The target is peptidyl-prolyl cis-trans isomerase C.

Target sequence: MSQISAQHILVDHEYEITDLLKKIEEGKTFEELARDYSNCPSGKDGGSLGSFGKGMMVKPFEQAAFALKVGEVSGAVRTQFGYHLIKRTA

Starting antibody Fv, with VH and VL each numbered sequentially: VH: EVQLVQSGAEVKKPGSSVKVSCKASGGTSNSPISSWVRQAPGQGLEWMGGIDRLFLSKNYAQKFQGRVTITADESTSTAYMELSSLRSEDTAVYYCARLYRGRRGVIIWGQGTLVTVSS VL: NFMLTQPHSVSESPGKTVTISCTRSSGSIGSDYIYWYQQRPGSAPTTVIYRDNKRPSGVPDRFSGSIDSSSNSASLTISGLKTEDEADYYCQSDDRSTYTWVFGGGTKLTVL

A model of the two together, with the target as the first chain:
């Protein structure tokens, strides 16, 4: 049984993901960026989604999240809801 | 911009079911999170349940567990709430509410659907 | 699983300032976003504050929201009161531990 833990930030436009990645390189934490920029309520908790297995999330999100190593941050991940930046935490 | 348009008022007998629709139109309507809320005459807002489409999950208030079913049709941008075993206490205005994404993450509301349960 | 408690009613004169409180019964008020809705008689609710302190486009800047950790409460403040502000006001929060929404009981604002 394969479960992972992740955080995410949901924004409207792909360029916003590029901007977020630049802010991370400049020393901003994923958690403060989630609080500041995410359109989802999970942003209040640093973007935390808890743990999930396959079949529990929409497919594009699942595929990207399960491809990450622990601690890794994705590029822009498109879903029907917009663009996600994903960080795997476990 | 994004509007939530609900189905029309209904009059129902006790013991029957009602299914209310909520269609999103205009603007960017793809929201992962939506809810159903009711308001009995002279009373406050009461959450019934909702869908998180990113998590492919549904959650219902304990009070309605077993009587309410919330579904969505992605192809028509329409959500549905069905409440079964209706009682007179279920007379209320039923609202859909949606987290409208965009730069604001605001909650937008449908116009409401009056359901009257009388014998 | 927590409750949000609001005063049943408040009143104030045109041009003055009113504050409506929303107190969380357990857990921190800062754990989850607070939303505020205005509902005029016979109408659907509309959002006046989202994500604790943000205004949707079209909501006047005389509406503001705040969080107070020490009293474990949120507040909606309406300055420069107008007669059109007379409505019911609800606070709401996500309860992310149970994946539910929690509403306050509502506050009737009368503008005298």
């Amino acid at each position: 049984m394969s479960q992972i833990s992740a955080q995410h930030i949901l924004v409207d436009h792909e360029y916003e993901i590029t901007d977020l990645l630049k802010k991370i390189e400049e020393g901003k934490t994923f958690e403060e960026l989630a609080r500041d920029y995410s359109n989802c309520p999970s942003g209040k908790d640093g973007g935390s989604l808890g743990s999930f297995g396959k079949g529990m999330m929409v497919k594009p999100f699942e595929q990207a999240a399960f491809a990450l190593k622990v601690g890794e941050v994705s590029g822009a991940v498109r879903t029907q809801f917009g663009y996600h930046l994903i960080k795997r935490t476990a | 911009e994004v509007q939530l348009v609900q189905s029309g008022a209904e009059v129902k007998k006790p013991g029957s079911s009602v299914k209310v629709s909520c269609k999103a139109s205009g603007g960017t309507s793809n929201s992962p999170i939506s809810s159903w809320v009711r308001q009995a005459p002279g009373q406050g807002l009461e959450w019934m349940g909702g869908i998180d489409r990113l998590f492919l999950s549904k959650n219902y208030a304990q009070k309605f567990q077993g009587r309410v079913t919330i579904t969505a049709d992605e192809s028509t941008s329409t959500a549905y709430m069905e409440l079964s075993s209706l009682r007179s206490e279920d007379t209320a205005v039923y609202y859909c509410a949606r987290l409208y994404r965009g730069r604001r993450g605001v909650i937008i509301w449908g116009q409401g659907t009056l359901v009257t349960v009388s014998s | 699983n927590f409750m949000l408690t609001q005063p049943h009613s408040v009143s104030e004169s045109p041009g003055k300032t009113v504050t409506i409180s929303c107190t969380r019964s357990s857990g921190s008020i800062g754990s989850d976003y607070i939303y505020w809705y205005q509902q005029r008689p016979g109408s659907a609710p509309t959002t006046v504050i989202y994500r604790d302190n943000k205004r949707p486009s079209g909501v006047p800047d005389r509406f503001s929201g705040s969080i107070d950790s020490s009293s474990n409460s949120a507040s909606l403040t309406i300055s420069g009161l107008k007669t059109e502000d007379e409505a019911d006001y609800y606070c709401q929060s996500d309860d992310r531990s149970t994946y539910t929404w929690v509403f306050g009981g509502g506050t009737k604002l009368t503008v005298l």

Every structure and outcome here reflects how a prediction model sees the interface, and none is a laboratory measurement.

Round 1 makes the swap VH R103M in CDR-H3, where Arg103 has no lasting contact with the target. Predicted affinity is essentially unchanged. Methionine finds no partner either, which probably explains the indifference, and the starting design remains the parent sequence.

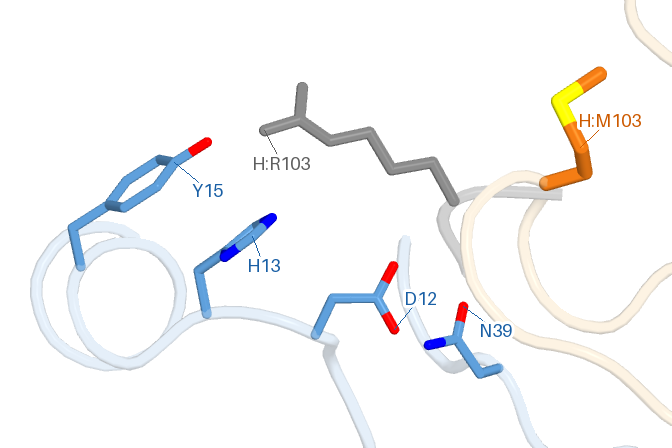
VH R103M, with the old side chain in gray, the new in orange, and target Asp12, His13, Tyr15 and Asn39 in blue. In every panel, a dashed line is a polar contact in that particular model; the discussion ignores those that don't recur across predictions.

Round 2 tries VL D52R in CDR-L2, replacing an aspartate that forms a salt bridge with target Lys44. The variant ranks level with the parent sequence and is not kept. Arginine does not engage the target, and VL Gly30 loses its hydrogen bond to Lys44. The contacts do not explain why these losses are tolerated.

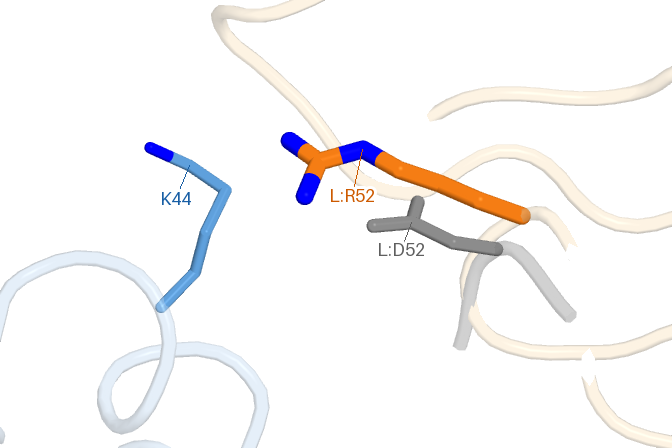
VL D52R beside target Lys44.

Round 3 combines VH P32L in CDR-H1 with VL D94G in CDR-L3. The proline rests against target Phe81, while the aspartate only grazes target Pro41. The pair is computed to be favorable, and both swaps enter the parent sequence. VH Leu32 reaches target Leu10 as well as Phe81, although VH Ile33 leaves Pro41 and VL Gly94 makes no stable contact. Better hydrophobic coverage is a plausible cause, but neither swap can be credited alone.

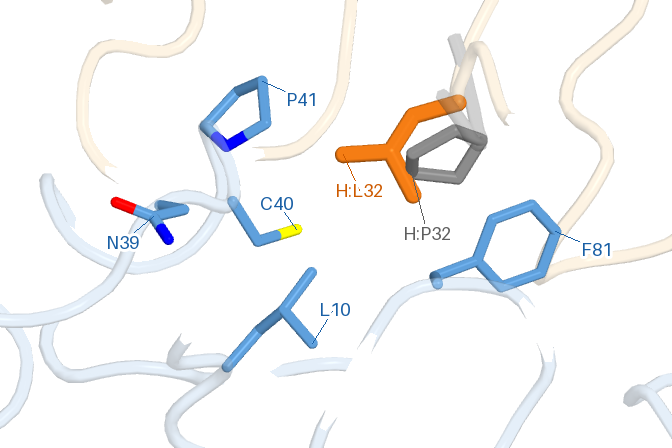
VH P32L among target Leu10, Cys40, Pro41 and Phe81.

Round 4 pairs VH L32I with VH L54M. Leu32 touches target Leu10 and Phe81; Leu54, in CDR-H2, nestles among target Met57, Phe61, Phe81 and His84. Predicted affinity is lower. Ile32 retains only Leu10, while Met54 preserves a backbone hydrogen bond with target Val58 but trades Met57 and Phe81 for target His8. Both positions let go of Phe81, suggesting that shape matters even among similar hydrophobic residues.

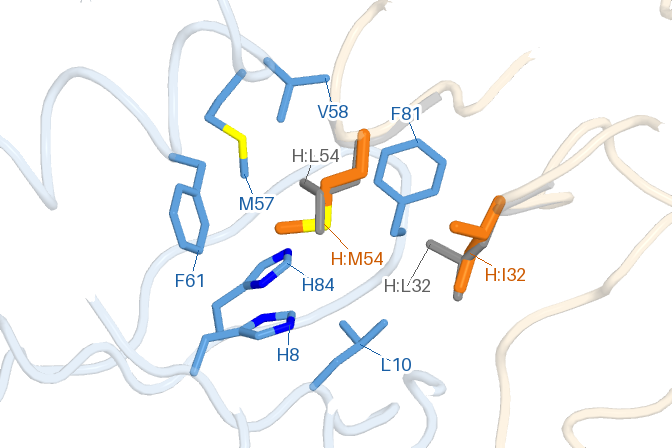
VH L32I and L54M with target His8, Leu10, Met57, Phe61, Phe81 and His84.

In round 5, VH L32F replaces the same leucine, which lies against target Leu10 and Phe81. The result is a poorer predicted binder. Phenylalanine keeps those partners and adds target Cys40 and Pro41, but VH Leu54 loses target Phe61. The ring may be too bulky to let the binder seat well.

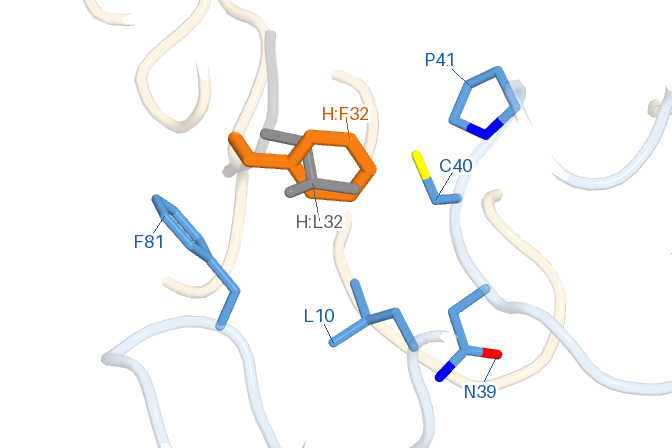
VH L32F near target Leu10, Cys40, Pro41 and Phe81.

Round 6 introduces VH G102S in CDR-H3 and VL Y33I in CDR-L1. The glycine backbone hydrogen-bonds to target Asn39, and the tyrosine lies against target Pro41 and Lys44. This design ranks far lower. Isoleucine keeps the tyrosine's partners, but serine loses the Asn39 bond, and the link from VL Gly30 to Lys44 disappears. Either swap could be disturbing how the loops sit.

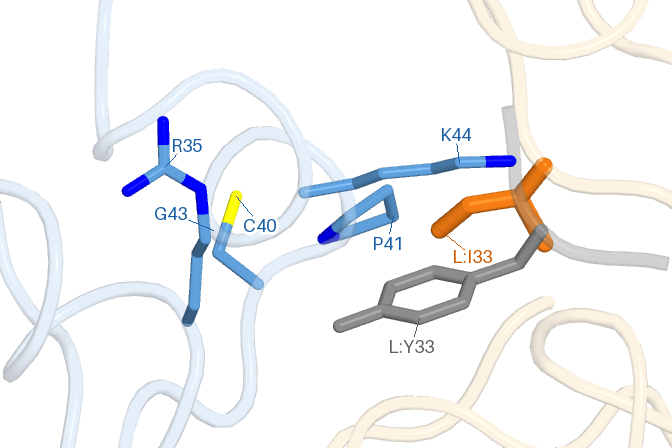
VL Y33I with target Arg35, Pro41 and Lys44.

Round 7 brings together VH L56W and VH R104H. Leu56, in CDR-H2, covers target Met56, Met57 and Val58, whereas Arg104, in CDR-H3, only brushes target Asn39. Predicted affinity is far lower. The binder cannot be placed reliably, so its new contacts are unknown. Tryptophan may overfill the leucine's space, though the histidine could share the blame.

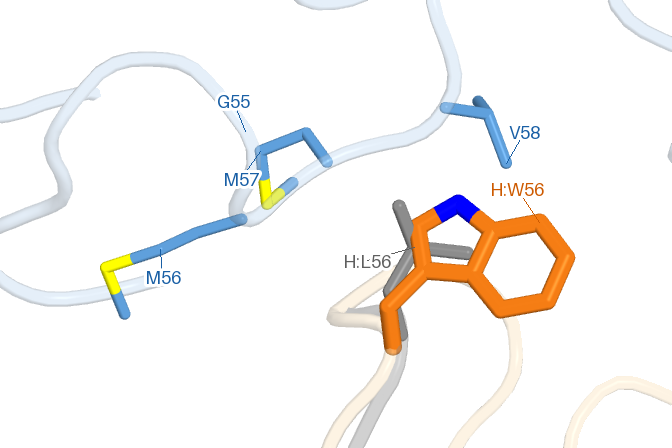
VH L56W and target Gly55, Met56, Met57 and Val58.

Round 8 tests VH L32D, exchanging the leucine that meets target Leu10 and Phe81. The swap is computed to be unfavorable. Aspartate holds no steady contact, and VH Leu54 loses target Phe61. A short, charged side chain is probably ill suited to this nonpolar patch, where it would shed water without gaining a partner.

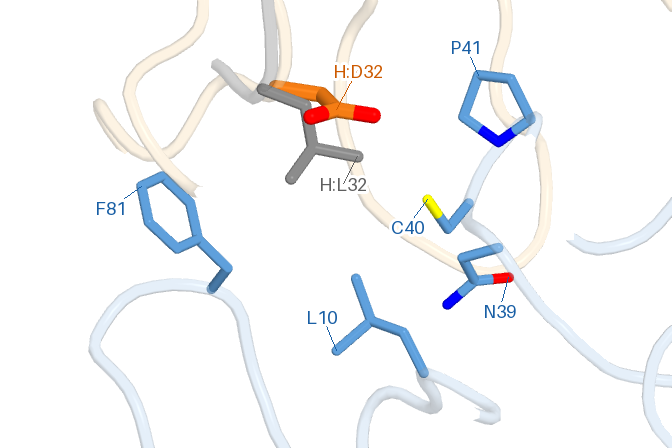
VH L32D near target Leu10, Pro41 and Phe81.

Round 9 makes VL G30D in CDR-L1, where the glycine backbone hydrogen-bonds to target Lys44. The ranking hardly moves, and the parent sequence stays. Aspartate only skims Lys44 and the hydrogen bond is gone; attraction between opposite charges may offset the loss.

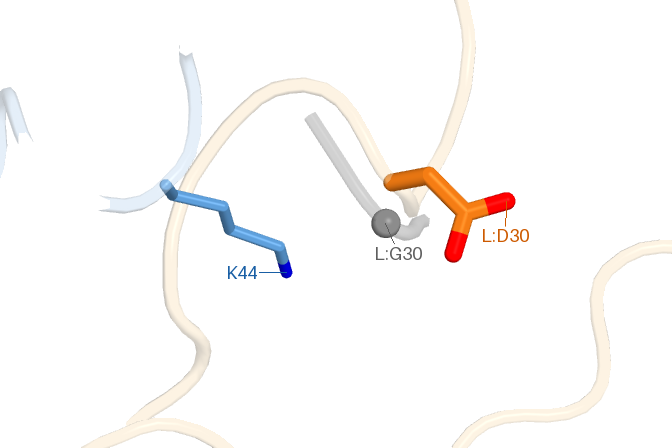
VL G30D beside target Lys44.

Round 10 couples VH G102T with VL Y33F, changing the glycine bonded to target Asn39 and the tyrosine lying on target Pro41 and Lys44. The variant ranks lower. Phenylalanine preserves the packing, while threonine loses the bond. The loop may need glycine's flexibility, but a cost from removing the tyrosine hydroxyl cannot be excluded.

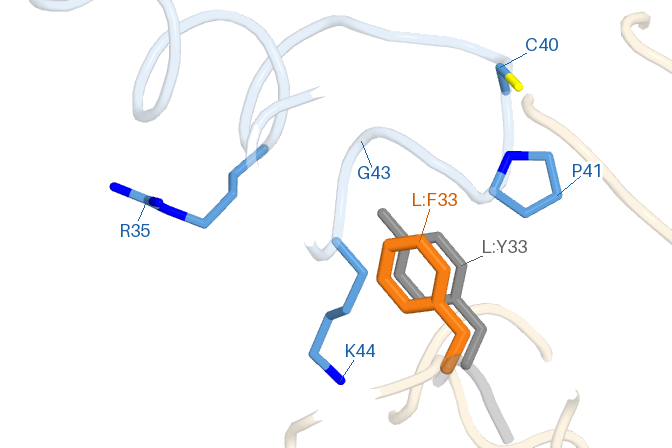
VL Y33F with target Arg35, Pro41 and Lys44.

Round 11 applies VL Y33I alone to the tyrosine that contacts target Pro41 and Lys44. Predicted affinity is lower. Isoleucine touches the same residues, so tyrosine's flat ring or its hydroxyl probably provides a better fit. The drop is smaller than in round 6, suggesting that VH G102S added to the penalty there.

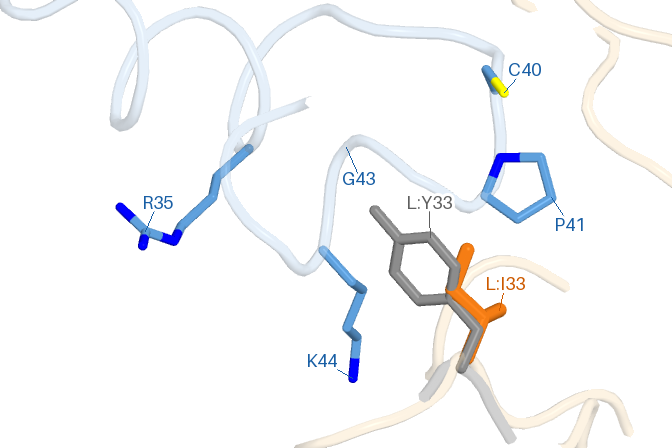
VL Y33I near target Pro41, Gly43 and Lys44.

Round 12 alters neighbors with VL G30W and VL S31E. Gly30 bonds to target Lys44 through its backbone, and Ser31 barely reaches that lysine. Together the swaps are computed to be unfavorable. Tryptophan leans on Lys44 in place of the hydrogen bond, and glutamate stays peripheral. The added bulk may strain CDR-L1, though the two effects are not separated.

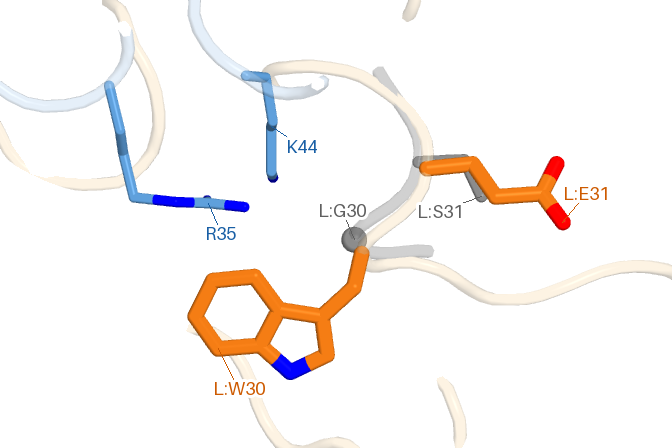
VL G30W and S31E with target Arg35 and Lys44.

Round 13 joins VH S31T, at a CDR-H1 serine that grazes target Phe81, with VL G30E, at the glycine bonded to target Lys44. Predicted affinity is about the same, and neither swap is retained. Each new residue makes only glancing contact with the old partner. As in round 9, a negative charge may compensate for the missing bond.

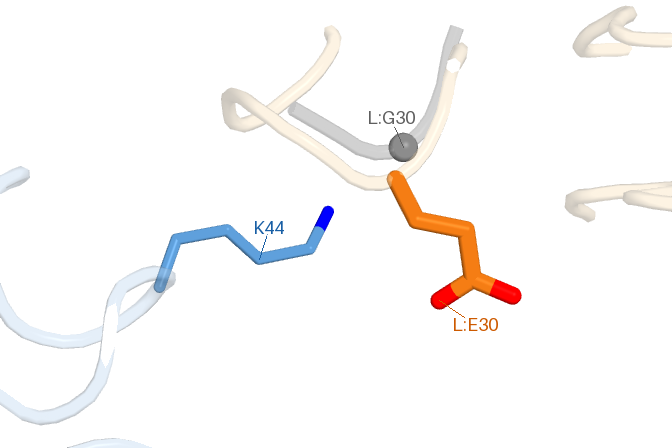
VL G30E beside target Lys44.

Round 14 turns to VH R101T in CDR-H3; in the parent sequence, this arginine rests on target Phe81. The variant is a better predicted binder and becomes the parent sequence. Threonine takes over contact with target Leu10 from VH Leu32, and its backbone hydrogen-bonds to target Asn39. A compact side chain probably lets the loop settle more closely against this surface.

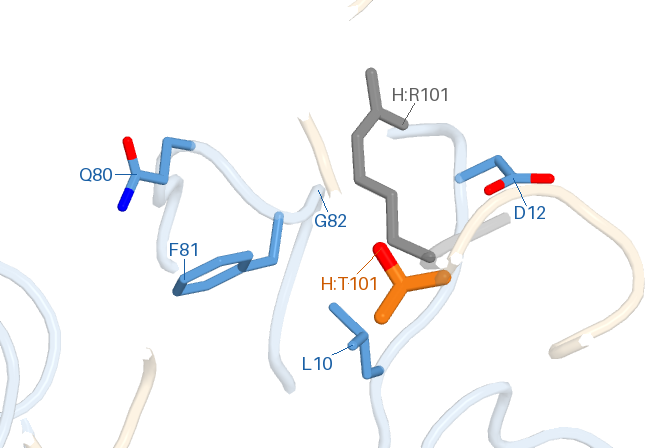
VH R101T among target Leu10, Asp12, Gln80 and Phe81.

Round 15 makes VH N30S and VH L32Y in CDR-H1. Asn30 lightly touches target Gln80 and Phe81, and Leu32 now meets target Cys40 and Phe81. The combination ranks lower. Serine bonds to the Gln80 backbone and contacts Phe81, while tyrosine keeps Cys40 but exchanges Phe81 for target Pro41. An awkward aromatic fit would agree with round 5, although the serine's share is unknown.

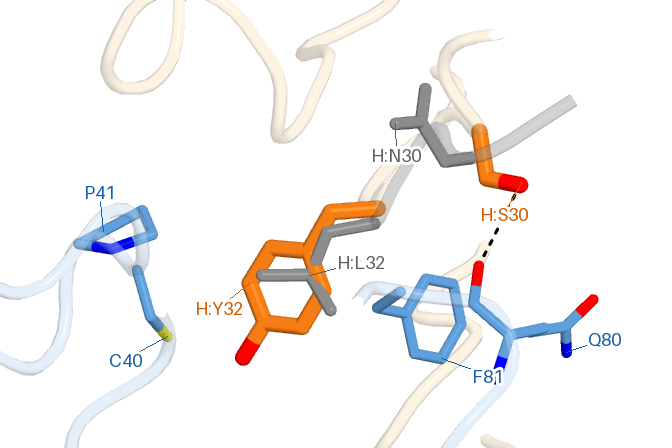
VH N30S and L32Y with target Cys40, Pro41, Gln80 and Phe81.

Round 16 tries VH L99Y, at a CDR-H3 leucine that sits against target Pro41. Predicted affinity is higher, and the swap joins the parent sequence. Tyrosine maintains the Pro41 contact and adds a hydrogen bond to the backbone of target Asn39. The gain likely comes from pairing a ring suited to proline with a hydroxyl that reaches a polar partner.

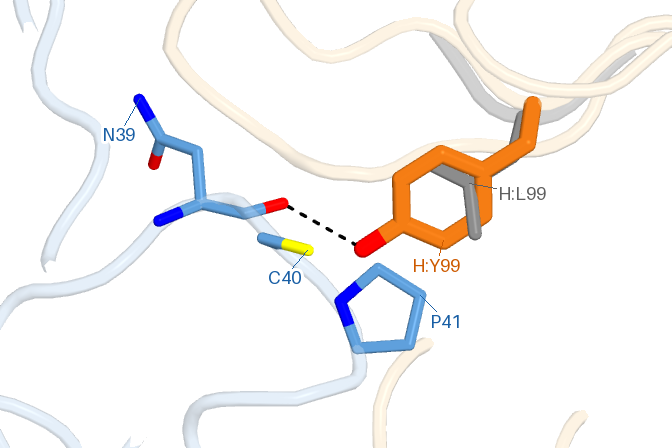
VH L99Y with target Asn39, Cys40 and Pro41.

Round 17 places VH L32F in the updated parent sequence, where the leucine contacts target Phe81. The swap is computed to be unfavorable. Phenylalanine spreads across target Leu10, Cys40, Pro41 and Phe81, and VH Arg53 gains a hydrogen bond to target Gln80. These contacts do not explain the decline, though crowding remains possible.

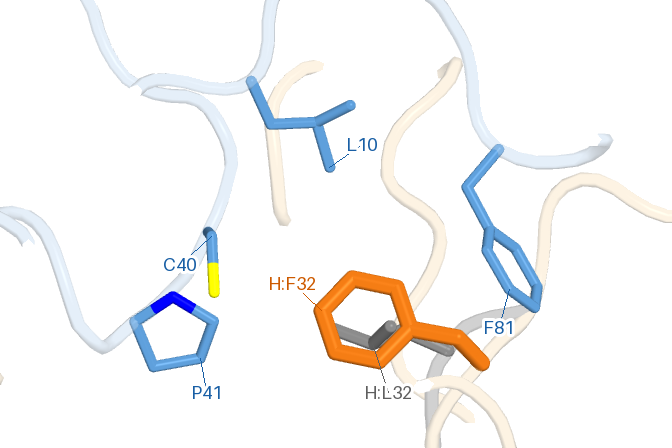
VH L32F among target Leu10, Cys40, Pro41 and Phe81.

The best design is that of round 16. It carries VH P32L, L99Y and R101T with VL D94G, and ranks far higher than the starting antibody.

Final sequence: VH: EVQLVQSGAEVKKPGSSVKVSCKASGGTSNSLISSWVRQAPGQGLEWMGGIDRLFLSKNYAQKFQGRVTITADESTSTAYMELSSLRSEDTAVYYCARYYTGRRGVIIWGQGTLVTVSS VL: NFMLTQPHSVSESPGKTVTISCTRSSGSIGSDYIYWYQQRPGSAPTTVIYRDNKRPSGVPDRFSGSIDSSSNSASLTISGLKTEDEADYYCQSGDRSTYTWVFGGGTKLTVL

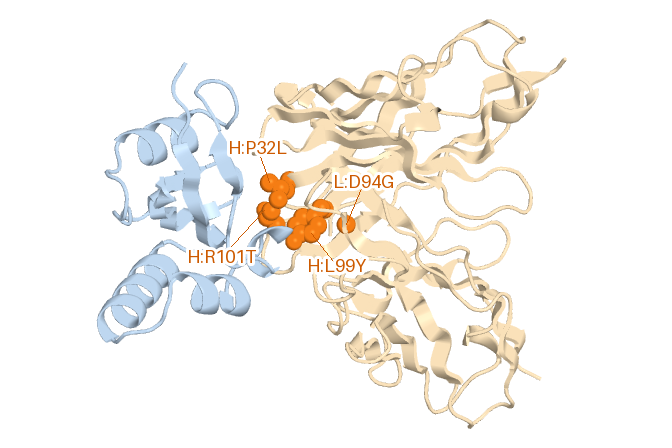
The final complex, with the target pale blue, the binder pale orange and side chains that differ from the start as orange spheres.

The predictions favor a binder that covers the target's hydrophobic surface without overfilling it. VH Leu54, Phe55 and Leu56 gather around target Met57, with Leu54 also reaching Phe61, Phe81 and His84. Beside Phe81, VH position 32 does best with leucine. Along target Leu10, Asn39 and Pro41, the preference is for packing combined with hydrogen bonds involving the backbone: tyrosine at VH 99, threonine at VH 101 and probably glycine at VH 102.

VL Tyr33 is favored against target Pro41 and Lys44. VL Arg96 supplies a modelled salt bridge to target Asp45, though its importance is untested, while the bridge from VL Asp52 to Lys44 appears dispensable. The predictions discourage aromatic or acidic residues at VH 32 and isoleucine at VL 33. On the weaker evidence of paired swaps, they also discourage methionine at VH 54 and tryptophan at VH 56 or VL 30. They reward a side chain that fits its site over one that simply touches more of the target.